Researcher: The target is the head-tail adaptor protein from Mesorhizobium: MTGAGDLDRRIELQSATINNSADYNEEVLTWATYASPWAKMEFHSSTESEASARQYAEMGLFFTIRWRPGVDPKHRLIFEDGTYEILGRPREIGRRQFLKLQARLIE

The starting nanobody, numbered sequentially like the target, is: QVQLVESGGGLVQPGGSLRLSCAASRSISSSYLVGWYRQAPGKERESVASHLSSGYLSYADSVKGRFTISRDNAKNTVYLQMNSLKPEDTAVYYCTTTNLRKSTISWGQGTQVTVSS

Backbone model:
């Protein structure tokens, strides 16, 4: 079970708004940070974590934060200068204790 | 950039159904979020449905249970199946793709859906 002391990494959660068109029928998204929680970072579950470097790039990382409302798969996550997309619905752990996010590097 | 062409709009009676199609000019199967927005006269554009690359589907509360977004990667086509249509669904519907890397959203020209007796 994840405890509060296990949350030792910092992430940013960001949501987007649509701004003026940048080119033809294309508009620019502006991302703003709405939360900066502490998280436990884990590689995707694997019996051979080091042998799966290519898998980590494709399957992503898991981040566990304290539970909070409003995290949406359309949001994005910033971790150590990397930008990550959120893969699917965040998973609640316990009864509103923690929230587990799967995220994949966008580049 | 991606060009998007919507089709399938029209006039339909309340309770009716329509299926919107959106053809993309290039592959959208990789890391693109695809979706549908709508804009009624005098109102702001609102998100109706989204299909993430992960397969996650998101819908506006006003259309949950009535609309279904899907995509056919082999045809580079996105669909919006609209059932149990109401007058409040009257709007121009836009197909969209979001390039997360570039932080941009691309729009089609829109297709009119009118729900009226």
């Amino acid at each position: 079970m994840t405890g509060a002391g296990d949350l030792d990494r910092r992430i940013e959660l960001q949501s987007a708004t649509i701004n003026n068109s940048a080119d033809y029928n294309e508009e620019v998204l502006t991302w703003a940070t709405y939360a900066s929680p502490w998280a436990k970072m884990e590689f995707h579950s694997s019996t051979e974590s080091e042998a799966s470097a290519r898998q980590y790039a494709e399957m992503g990382l898991f981040f566990t934060i304290r539970w909070r409302p409003g995290v949406d798969p359309k949001h994005r996550l910033i971790f150590e200068d990397g930008t990550y997309e959120i893969l699917g619905r965040p998973r609640e752990i316990g009864r509103r204790q923690f929230l587990k996010l799967q995220a994949r590097l966008i580049e | 950039q991606v060009q998007l062409v919507e089709s399938g709009g029209g006039l339909v009676q309340p309770g009716g159904s329509l299926r919107l199609s959106c053809a993309a000019s290039r592959s959208i199967s990789s890391s693109y979020l695809v979706g549908w927005y709508r804009q009624a006269p005098g109102k702001e554009r609102e998100s109706v449905a989204s299909h993430l690359s992960s397969g996650y589907l998101s819908y506006a509360d006003s259309v949950k249970g009535r609309f279904t977004i899907s995509r056919d990667n082999a045809k580079n086509t996105v669909y919006l199946q609209m059932n149990s249509l109401k007058p409040e669904d009257t709007a121009v519907y836009y197909c969209t793709t979001t390039n997360l890397r570039k932080s941009t959203i691309s729009w089609g020209q829109g297709t009119q859906v009118t729900v009226s007796s």

Modeller: All structures and binding outcomes here are computational estimates, and none has been measured.

Researcher: The first step makes S50R in the binder's CDR2 and T104D in its CDR3. What happens?

Modeller: Predicted affinity falls sharply. S50 only grazes the target's K74, while T104 hydrogen-bonds to and rests against its E26. The variant has no reliable pose, but each replacement would put like charges together, a plausible cause.

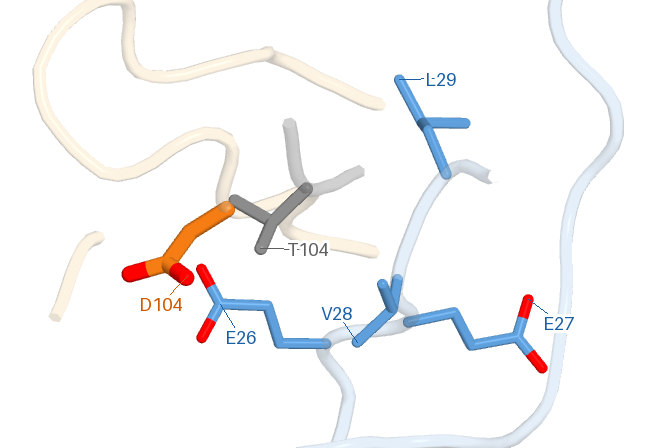
T104D, laid onto the earlier pose near target E26, E27, V28 and L29, with the old side chain gray, the new one orange and target residues blue. Each close-up shows one of several predicted models, with close polar atoms joined by dashes; the text goes by what most predictions agree on, which may be fewer bonds.

Researcher: What about S53T in CDR2, with K102H and T104H in CDR3?

Modeller: That scores far below the parent, the best design so far. In the parent, S53 hydrogen-bonds to target R104, and K102 and T104 engage target E26. Histidine is mostly uncharged and could forfeit K102's salt bridge, though no dependable pose shows this.

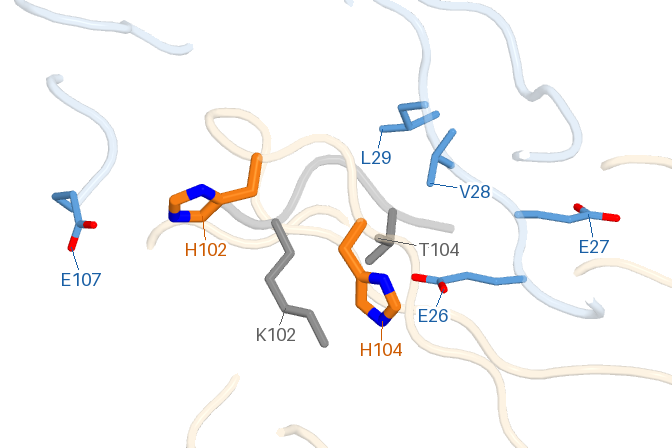
T104H and K102H near target E26, E27, V28, L29 and E107.

Researcher: And L33N in CDR1, with K102R?

Modeller: Predicted affinity rises, so this becomes the parent. Arginine keeps the salt bridge to target E26. N33 gives up leucine's packing on target K74, which binder L52 takes over. Other contacts disappear, including S53's hydrogen bond, so the contacts don't readily explain the gain.

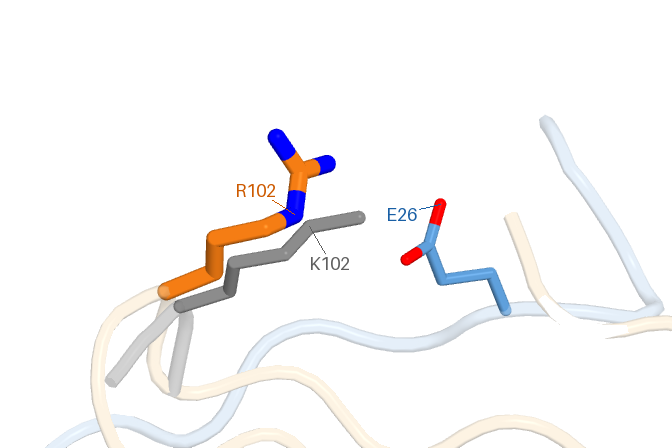
K102R beside target E26.

Researcher: How do L52H, S103I and T104Q fare?

Modeller: They bring a large predicted loss, with no trustworthy pose. The parent's L52 lies against target P73 and K74, and T104 against E26. Its S103 pairs backbones with target L29 and hydrogen-bonds to W31 and R76. Isoleucine lacks serine's hydroxyl, which may matter, but any of the three could be responsible.

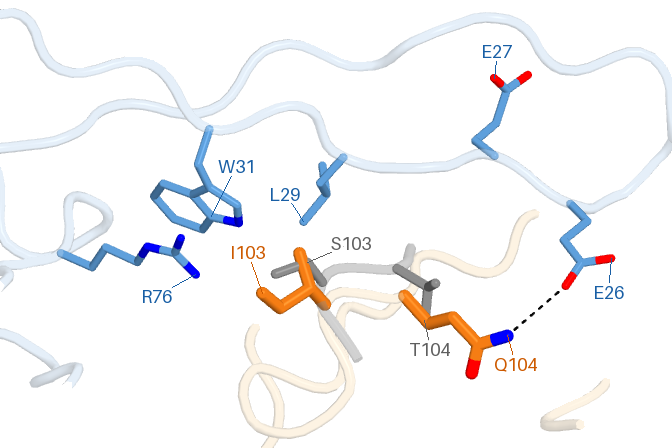
S103I and T104Q near target E26, E27, L29, W31 and R76.

Researcher: What do S58Q in CDR2 and S106R in CDR3 do?

Modeller: The variant is expected to be a stronger binder, and both carry forward. The serines hardly reach the target. Q58 now hydrogen-bonds to its D72 and leans on K74, while R106 packs and forms a salt bridge with its E26. Longer polar side chains seem to bridge these gaps, though their shares can't be separated.

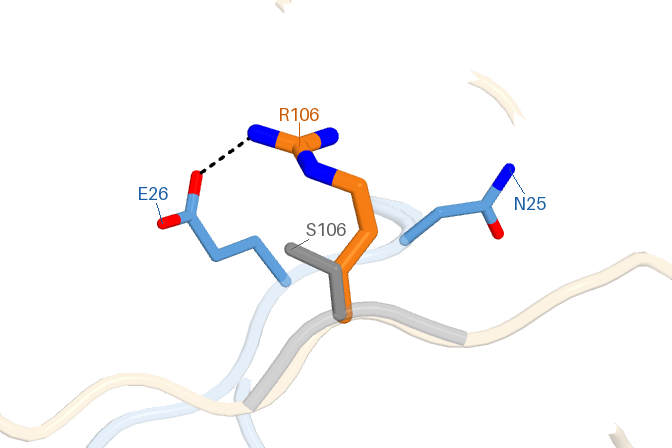
S106R beside target N25 and E26.

Researcher: Suppose we make L52F, with L100R in CDR3.

Modeller: It is predicted to bind worse. F52 covers target P73 and K74 as leucine does, but R100 only brushes target I106, where L100 packs. Binder R102 finds target W31 and H75, while S53, S54 and S103 lose contacts. The arginine at 100 may be giving up packing without finding a partner.

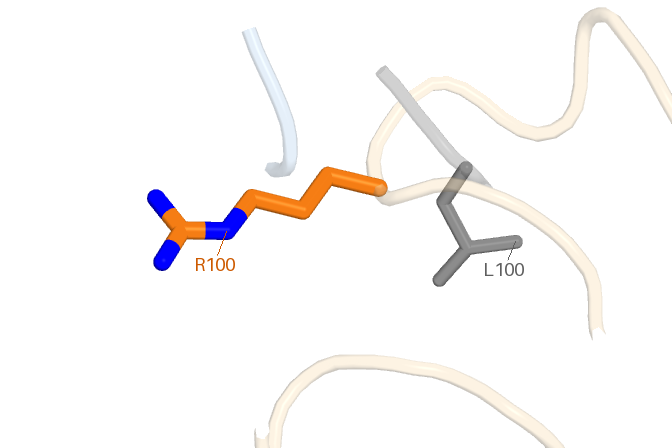
L100R, with the old binder laid onto the new pose and no target residue close enough to draw.

Researcher: And L52F and L100R together with R102K?

Modeller: This scores below the parent. F52 packs as before, and K102 reaches target W31, whereas this parent's R102 has no stable contact. R100 trades leucine's packing for a salt bridge with target E85, but also nears the target's positive R104, which may offset the attraction.

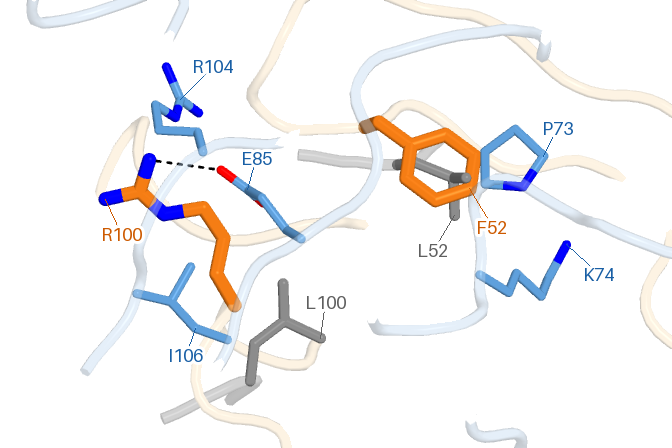
L100R and L52F with target P73, K74, E85, R104 and I106.

Researcher: What about L52F and L100R with N33E?

Modeller: That gives a predicted gain, and all three enter the parent. E33 forms a salt bridge with target K74, where N33 has no lasting contact. R100 now lies against that lysine and hydrogen-bonds to the backbone of target P73, and F52 packs on both. Since L52F and L100R alone score below the same parent, N33E makes the difference, perhaps by also helping an arginine settle beside a lysine.

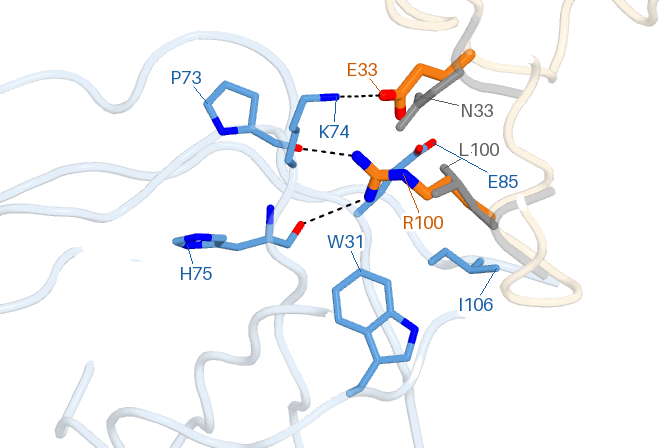
L100R and N33E with target W31, P73, K74, H75, E85 and I106.

Researcher: How does the binder take S50T, T104D and R106E?

Modeller: It is expected to be a much weaker binder. T50 keeps serine's hydrogen bond to target K74, but D104 and E106 both lose hold of target E26. Neighbouring I105 and W107 lose their backbone pairing with target E27 and N25. Acids facing an acidic stretch probably push the binder's strand away.

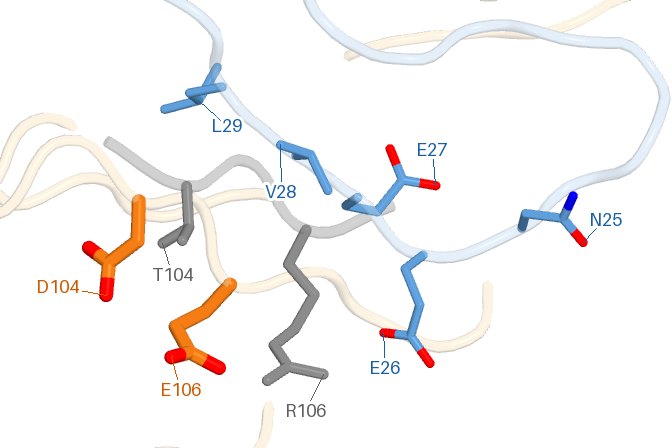
T104D and R106E near target N25, E26, E27, V28 and L29.

Researcher: What comes of Y56W in CDR2, with R100G?

Modeller: Predicted affinity falls steeply. W56 rests on target P73, G88 and R89 just as tyrosine does. Glycine loses R100's contacts with target P73 and K74 and may loosen the loop. That looks the likelier cause, despite a new salt bridge from binder R101 to target E107.

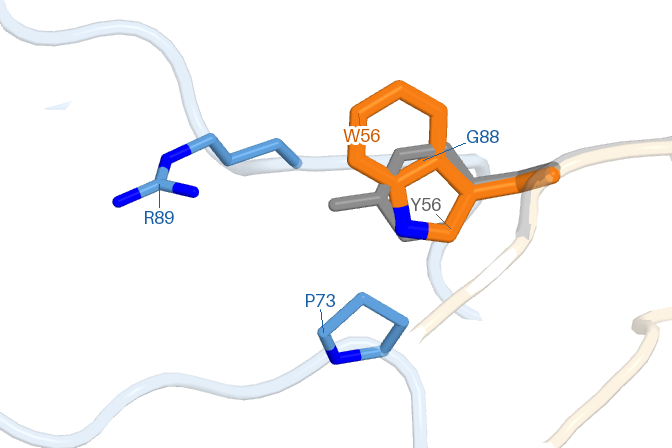
Y56W with target P73, G88 and R89.

Researcher: And F52L with R102K?

Modeller: The predicted loss is large. Leucine still touches target P73 and K74, and neither residue at 102 holds the target steadily. Yet E33's salt bridge and R100's hydrogen bond vanish. Phenylalanine may support that arrangement, although this step doesn't isolate it.

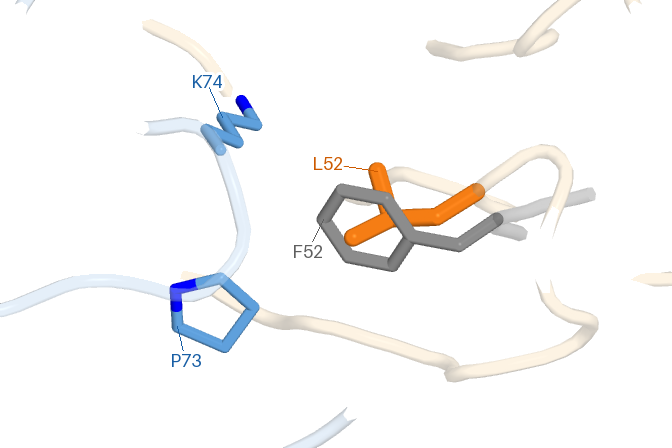
F52L with target P73 and K74.

Researcher: Where do S50Q and R100A leave it?

Modeller: Far below the parent in predicted affinity. Q50 loses serine's hydrogen bond to target K74, and A100 leaves P73 and K74, only skimming the target's I106. E33's salt bridge goes too, suggesting that the contacts around this lysine depend on one another.

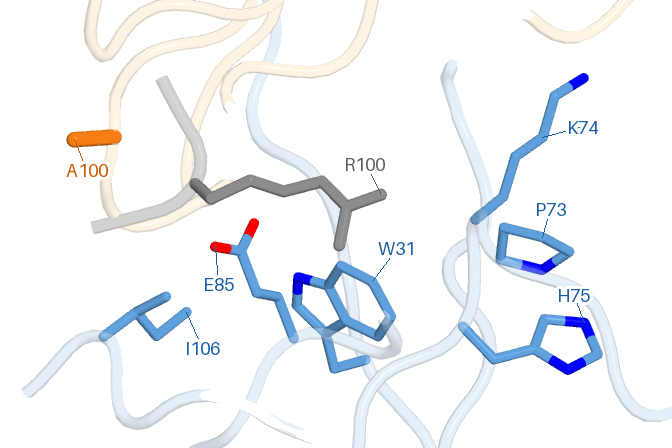
R100A with target W31, P73, K74, H75, E85 and I106.

Researcher: What about F52Y, S103Y and I105D?

Modeller: It is predicted to bind much worse, and its pose is uncertain. In the parent, F52 covers target P73 and K74, S103 bonds to L29 and W31, and I105 nestles against I18, E27 and L29. Aspartate would bring negative charge onto that largely greasy patch, beside a glutamate, and tyrosine could crowd position 103. Both are inferences.

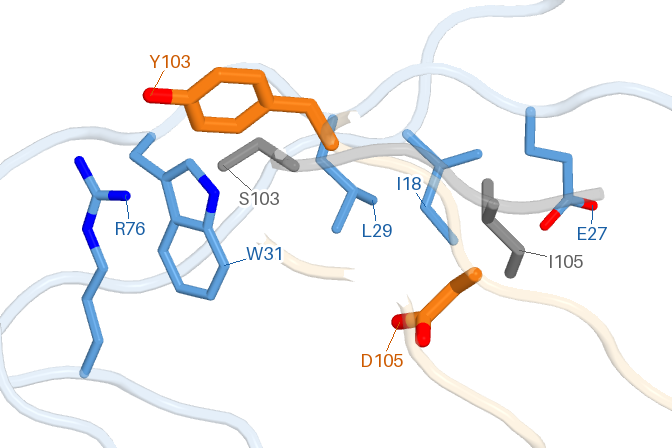
S103Y and I105D near target I18, E27, L29, W31 and R76.

Researcher: Suppose we restore two starting residues, with Q58S and R100L.

Modeller: Predicted affinity falls a long way. S58 loses glutamine's hydrogen bond to target D72. L100 packs on target W31, E85 and I106 instead of engaging P73 and K74, and binder E33 and S50 both release K74. The new packing apparently can't repay those polar losses.

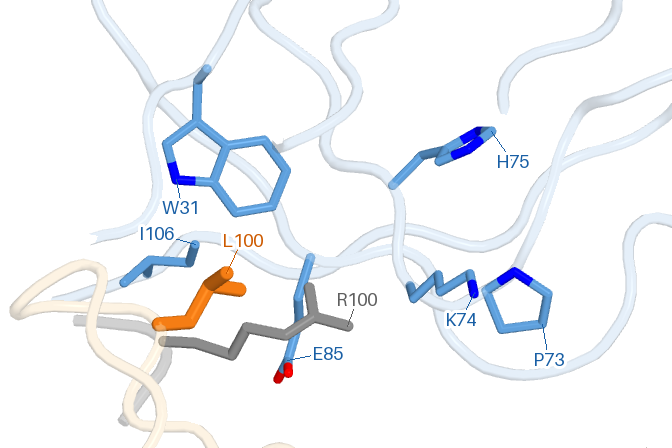
R100L with target W31, P73, K74, H75, E85 and I106.

Researcher: And R100L paired with Q58Y?

Modeller: That scores far below the parent, with no convincing pose. It removes the glutamine bonded to target D72 and the arginine bonded to target P73. Tyrosine evidently doesn't rescue leucine at 100, but its own effect is unclear.

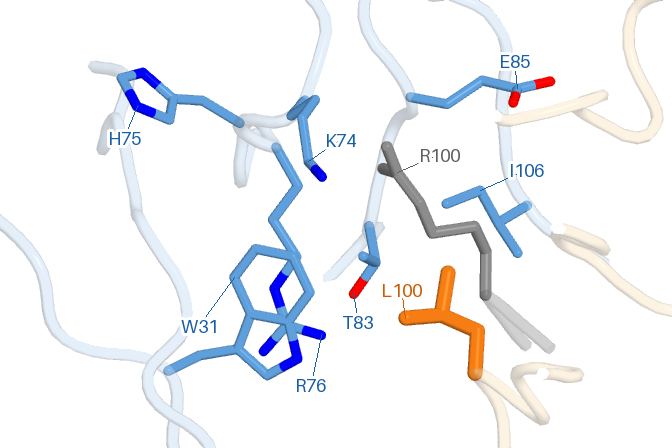
R100L near target W31, K74, H75, R76, E85 and I106.

Researcher: What follows from Q58R and R106N?

Modeller: A large predicted loss. R58 turns glutamine's hydrogen bond to target D72 into a salt bridge, but sits near the positive K74, which loses its bonds to binder E33 and S50. N106 gives up arginine's salt bridge and scarcely reaches target E26. Either replacement could account for the drop.

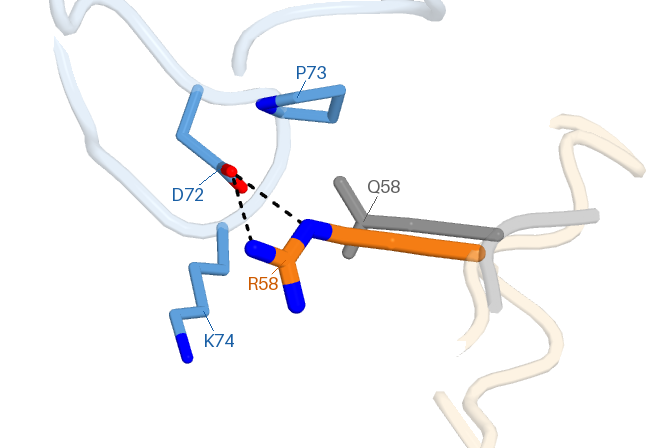
Q58R with target D72, P73 and K74.

Researcher: Which design is best overall?

Modeller: The one from the N33E step, with a confidently modelled interface and far better predicted binding than the start. It carries L33E, L52F, S58Q, L100R, K102R and S106R: QVQLVESGGGLVQPGGSLRLSCAASRSISSSYEVGWYRQAPGKERESVASHFSSGYLQYADSVKGRFTISRDNAKNTVYLQMNSLKPEDTAVYYCTTTNRRRSTIRWGQGTQVTVSS

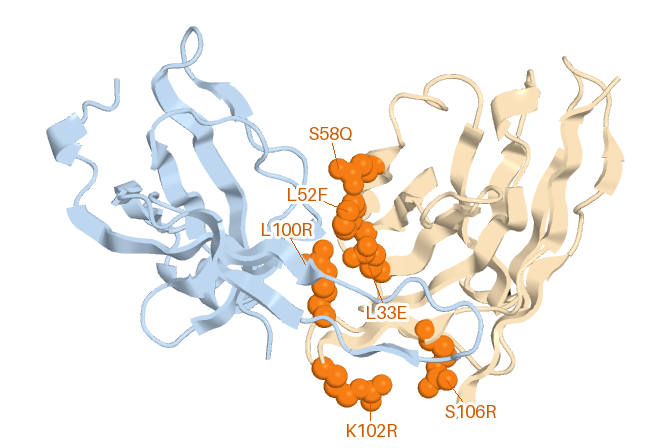
The final complex, with the target pale blue, the binder pale orange and side chains that differ from the start as orange spheres.

Researcher: So what does this target want from a binder?

Modeller: The predictions favor holding two patches. Around the target's D72, P73 and K74, they favor an acid at binder position 33, a small hydroxyl at 50, aromatic rings at 52 and 56, and neutral glutamine at 58. Arginine at 100 is favored when E33 accompanies it.

Along the target's N25 to L29, they favor backbone pairing from binder S103, I105 and W107, with the latter two also covering target I18. Threonine at 104 and arginine at 106 suit the target's E26.

They disfavor acids at binder positions 104 to 106, bulk at 103, longer side chains at 50, and further positive charge at 58, beside target K74. With E33 in place, they also disfavor giving up R100. Most of these preferences rest on combined replacements, so they are firmer for each patch than for any single position.